Side-chain requirements of a minibinder against a YbaB/EbfC family protein

The target is a YbaB/EbfC family nucleoid-associated protein from Dactylosporangium, or possibly one domain of it. Its site is largely helical and draws on the amino-terminal, central and carboxy-terminal parts of the chain, where nonpolar side chains lie among many acidic ones. The binder has 69 residues and presents two helices to this surface.

Target sequence: MDPDRIVEDALRQMRAVEDFQRRSAAMVGRGEALGGLVTAEARGDGGLSAITIDPRAMRSSSQEIGEATLAAARAAIEDLQQQTMAAMQEVVGGEVMDALTGKADPTKLMAEAEQKFRMSADDALAEIDKLRRQGGF

Starting design: MSEEQIKLFVELAFALASLEQLHNLLQEIKARPGEIDLEVAEREVERLKRMFRESLERAKRAYEELQAQ

All structures and binding outcomes described here are computed rather than measured.

1. In this model, F9V/L22V appears to leave the binder no better or worse at binding the target. On the binder's first helix, Val9 exchanges target Ala99 for Val92 while keeping Met88, Val96 and Leu100, and binder Val22 retains the leucine's partners. Smaller nonpolar side chains seem tolerable here, but the starting design is kept.

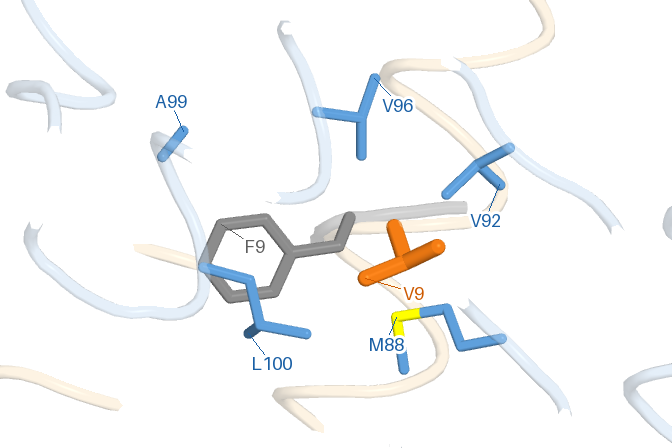
F9V beside target Met88, Val92, Val96, Ala99 and Leu100, with the old side chain gray, the new one orange and target residues blue. These views use one predicted model apiece and draw its polar contacts as dashes; only those that persist from model to model count as bonds in the text.

2. The E42P/K60R variant is predicted to bind about as well as the starting design. On the binder's second helix, Pro42 gives up a salt bridge to target Arg132 but also removes a negative charge near target Asp129, effects that may cancel. Binder Arg60 preserves the salt bridge to target Glu114. Neither substitution is retained.

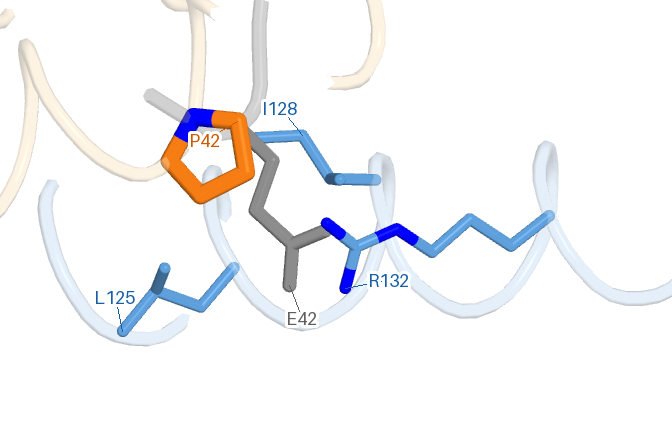
E42P with target Leu125, Ile128 and Arg132.

3. Under F14K/A17I, the predicted affinity moves sharply upward. On the binder's first helix, Lys14 keeps the phenylalanine's contacts with target Met14 and Val17 and adds a salt bridge to Glu18. Where binder Ala17 only grazes target Gln13, Ile17 rests against Ala10, Gln13 and Met14. Charge pairing and fuller packing may both contribute, and the pair is carried forward as the best design so far.

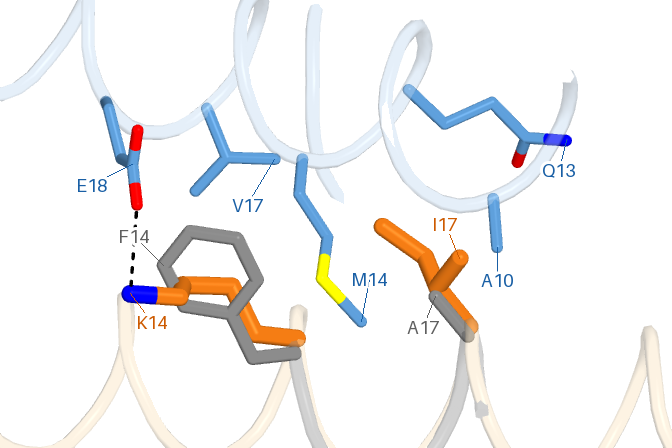
F14K/A17I with target Ala10, Gln13, Met14, Val17 and Glu18.

4. With L16M/V40E applied, binding is expected to be maintained. Binder Met16 settles against target Leu109, which the leucine only brushes, while binder Glu40 brings a negative charge near target Asp2 and Asp4. Better packing may offset repulsion, or both may matter little. The step 3 design stands.

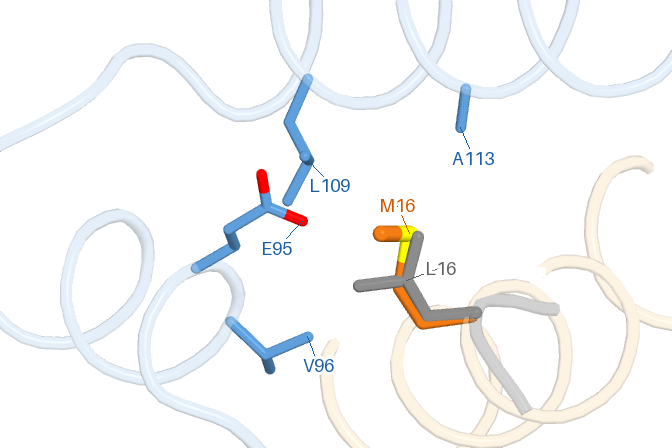
L16M with target Glu95, Val96, Leu109 and Ala113.

5. In this model, K14R/L56F appears to leave the binder worse at binding the target. Binder Arg14 still pairs with target Glu18, and binder Phe56 still meets target Met110 and Glu114. However, the salt bridge from binder Lys60 to target Glu114 disappears, perhaps displaced by the neighbouring ring. The pair is discarded.

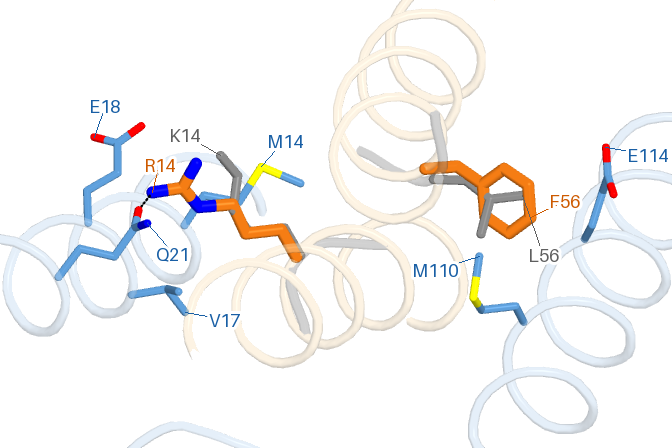
K14R/L56F with target Met14, Val17, Glu18, Met110 and Glu114.

6. The I6S/F52W variant is predicted to bind less well and is dropped. Binder Ser6 trades packing against target Thr84 for a hydrogen bond to target Gln21, and binder Met1 loses target Thr84, Met88 and Leu100. Binder Trp52 finds no new partners despite its size. Loosened packing at the binder's amino terminus is a plausible cause.

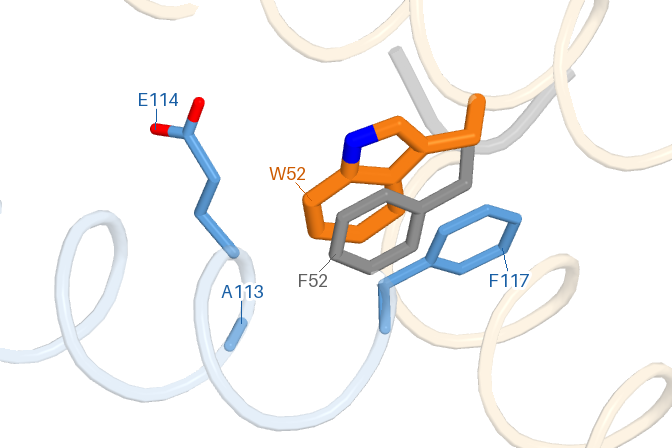
F52W with target Ala113, Glu114 and Phe117.

7. Under K14W/L19E, the computed affinity falls steeply. Binder Trp14 covers the same residues as the lysine but cannot form its salt bridge to target Glu18. Binder Glu19 remains against target Lys116 and Phe117 without gaining a salt bridge, so its charge may be costly to accommodate. Neither substitution is kept.

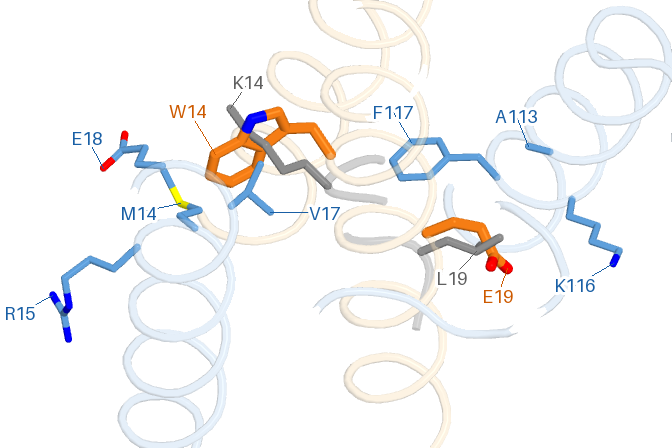
K14W/L19E with target Met14, Val17, Glu18, Lys116 and Phe117.

8. With L19Q/F52I applied, modelled binding is reduced. Binder Gln19 gains hydrogen bonds to target Ser120 and the Phe117 backbone, while binder Ile52 keeps target Phe117 but no longer reaches Ala113 or Glu114. The new polar bonds apparently fail to repay the loss of nonpolar surface, and the step 3 design remains in place.

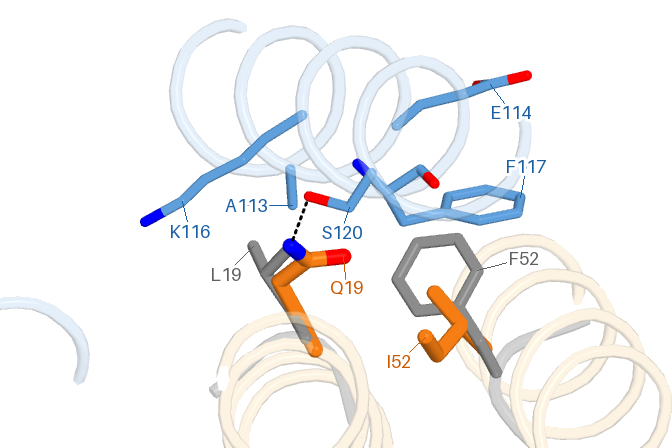
L19Q/F52I with target Ala113, Glu114, Lys116, Phe117 and Ser120.

9. In this model, M1P/L22A appears to leave binding much as it is. At the binder's amino terminus, Pro1 meets target Gln81 and Thr84 but gives up Met88 and Leu100, and binder Ala22 keeps only target Phe117. New contacts elsewhere, such as binder Val45 against target Ala121, may compensate. The pair is not adopted.

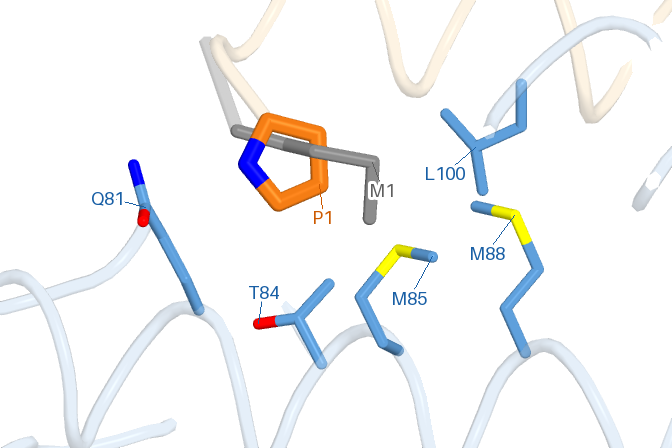
M1P with target Gln81, Thr84, Met88 and Leu100.

10. The I6Q/E28A variant is predicted to bind far less well. Binder Gln6 leaves target Thr84 and only skims Ser24 and Gly44. Near the other end of the first helix, binder Ala28 cannot supply the glutamate's hydrogen bond to the backbone of target Met1. Both ends of the helix thus seem less securely held, and the variant is rejected.

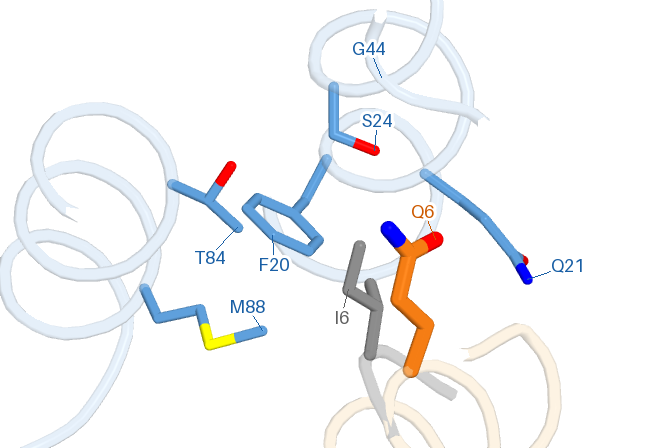
I6Q with target Ser24, Gly44, Thr84 and Met88.

11. Under A13M/E28W, the predicted affinity drops by a large margin. Binder Met13 adds target Val96 to the alanine's partners, Val17 and Val92, although its bulk could disturb nearby packing. Binder Trp28 lies against target Pro3 and forfeits the hydrogen bond to target Met1. Either substitution could be responsible, and both are set aside.

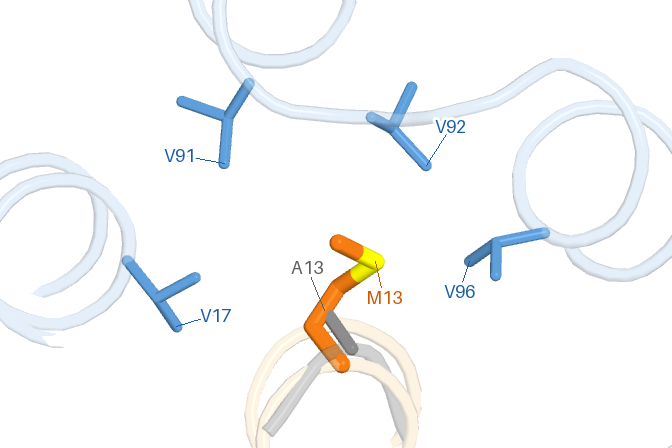
A13M with target Val17, Val91, Val92 and Val96.

12. With V10T/L48P applied, binding is expected to be enhanced. Binder Thr10, similar in shape to valine, keeps target Val17, Phe20 and Gln21, adds Met88 and forms a hydrogen bond to that glutamine, as binder Glu11 now also does. On the second helix, binder Pro48 loses target Val7 and has no consistent partner, so its contacts do not explain the gain. Both substitutions enter the best design so far.

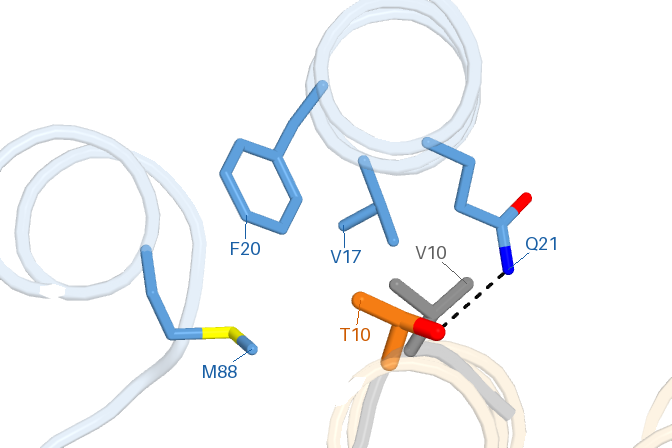
V10T with target Val17, Phe20, Gln21 and Met88.

13. In this model, K49R/L56M appears to bind no better or worse than the step 12 design, which is kept. Both substitutions conserve the chemistry of the second helix. Binder Arg49 still lies against target Phe117, and binder Met56 against target Met110 and Glu114.

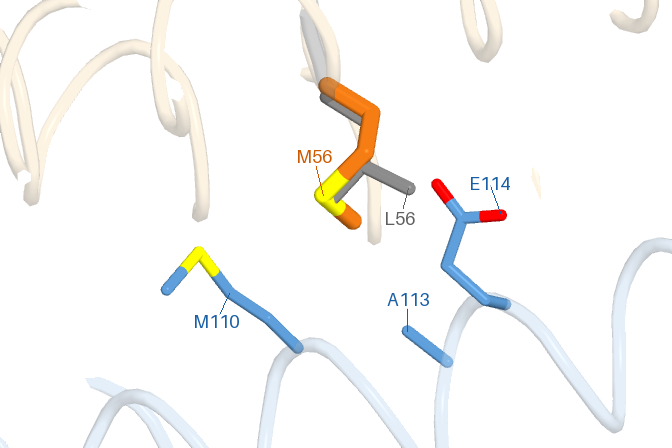
L56M with target Met110, Ala113 and Glu114.

14. The L19Y/E42K variant is predicted to bind more weakly and is not retained. Binder Tyr19 exchanges target Ala113 for Ser120, while binder Lys42 turns the salt bridge with target Arg132 into an encounter between positive charges. Since the bridge is lost without evident cost in step 2, repulsion or the bulkier tyrosine is the likelier explanation.

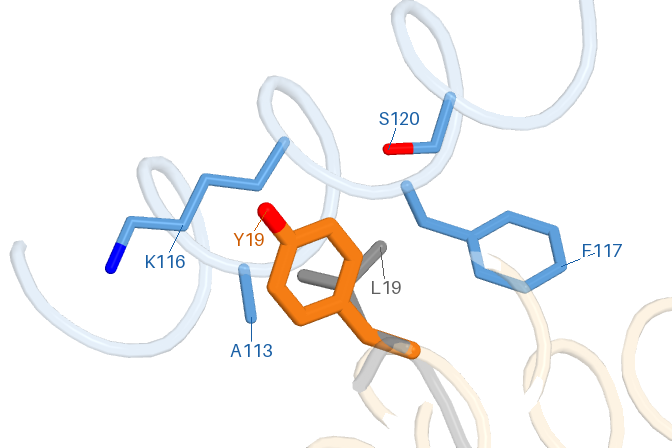
L19Y with target Ala113, Lys116, Phe117 and Ser120.

15. Under L12M/E28K, the computed affinity moves sharply downward. Binder Met12 keeps target Leu109 and Met110 and adds Leu100. Binder Lys28 still touches target Met1 but loses the backbone hydrogen bond, along with target Pro3 and Ile6. Lysine cannot accept a hydrogen bond as glutamate does, which may underlie the decline. The pair is discarded.

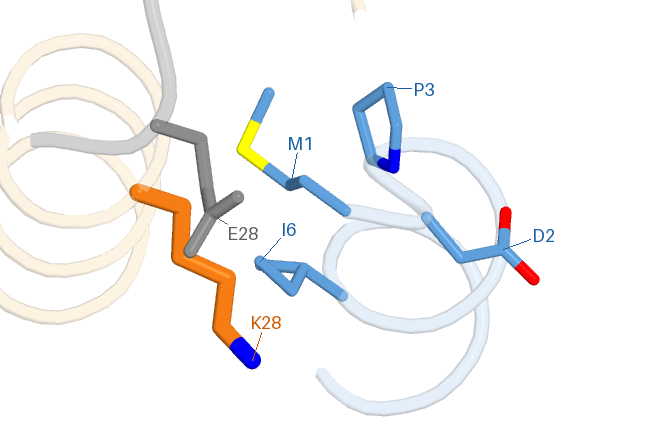
E28K with target Met1, Asp2, Pro3 and Ile6.

16. With T10V/E28L applied, predicted binding is reduced. Binder positions 10 and 11 both lose their hydrogen bonds to target Gln21. Binder Leu28 rests against target Asp2, Pro3 and Ile6 but makes no bond to the target's Met1 backbone. Packing alone seems an incomplete replacement for these polar links, and the step 12 design stands.

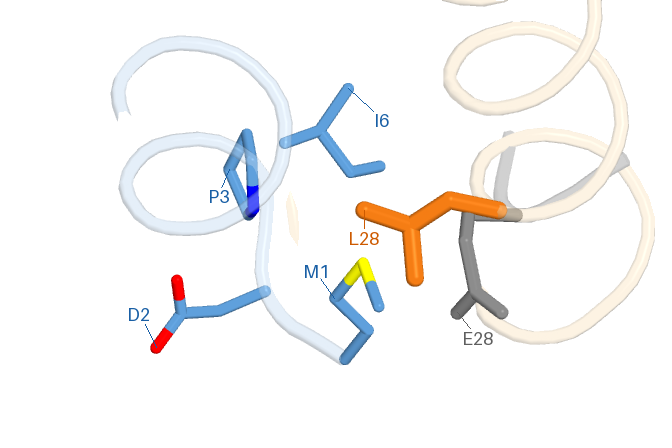
E28L with target Met1, Asp2, Pro3 and Ile6.

17. In this model, I6S/L12Y appears to leave the binder much worse at binding the target. Binder Ser6 scarcely reaches target Met88, whereas the isoleucine engages both it and Thr84. Binder Tyr12 adds target Val96, but its ring may unsettle the surrounding nonpolar cluster. Neither substitution is kept.

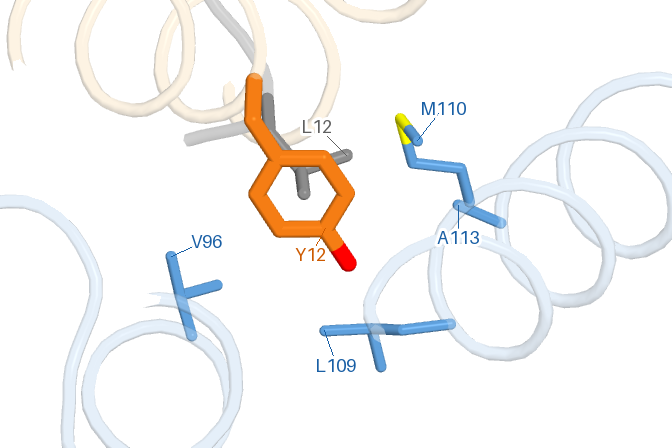
L12Y with target Val96, Leu109, Met110 and Ala113.

The best design overall is that of step 12, V10T/F14K/A17I/L48P. It is predicted to bind far better than the starting design, and its interface is modelled with confidence.

Final design: MSEEQIKLFTELAKALISLEQLHNLLQEIKARPGEIDLEVAEREVERPKRMFRESLERAKRAYEELQAQ

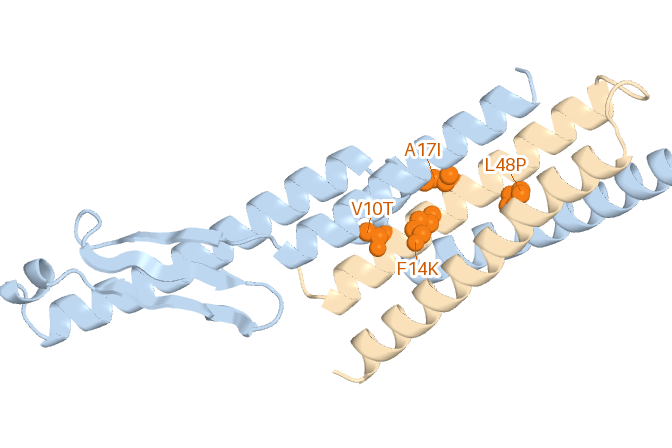
The whole final complex, with the target pale blue, the binder pale orange and the side chains that differ from the start as orange spheres.

The predictions favor a nonpolar binder face supported by well-placed polar groups. On the first helix, this means Ile6 against target Thr84 and Met88, Leu12 against target Leu109 and Met110, Ile17 against target Ala10 and Met14, and Leu19 against target Phe117. On the second, binder Phe52 and a leucine or methionine at position 56 cover the target from Met110 to Phe117. The favored polar links join binder Thr10 to target Gln21, binder Lys14 to target Glu18, and binder Glu28 to the backbone of target Met1. Binder positions 9 and 22 tolerate smaller nonpolar residues.

The predictions disfavor polar residues at binder position 6, polar or charged ones at 19, and every tested replacement of Glu28. With less evidence, they also disfavor added bulk at 13, a ring at 12 or 56, and a positive charge at 42. Every steep decline separates both binder Met1 from target Leu100 and binder Phe9 from target Ala99, so this patch seems worth preserving, although either contact alone can be spared. Because the substitutions come in pairs, each single-position preference remains an inference.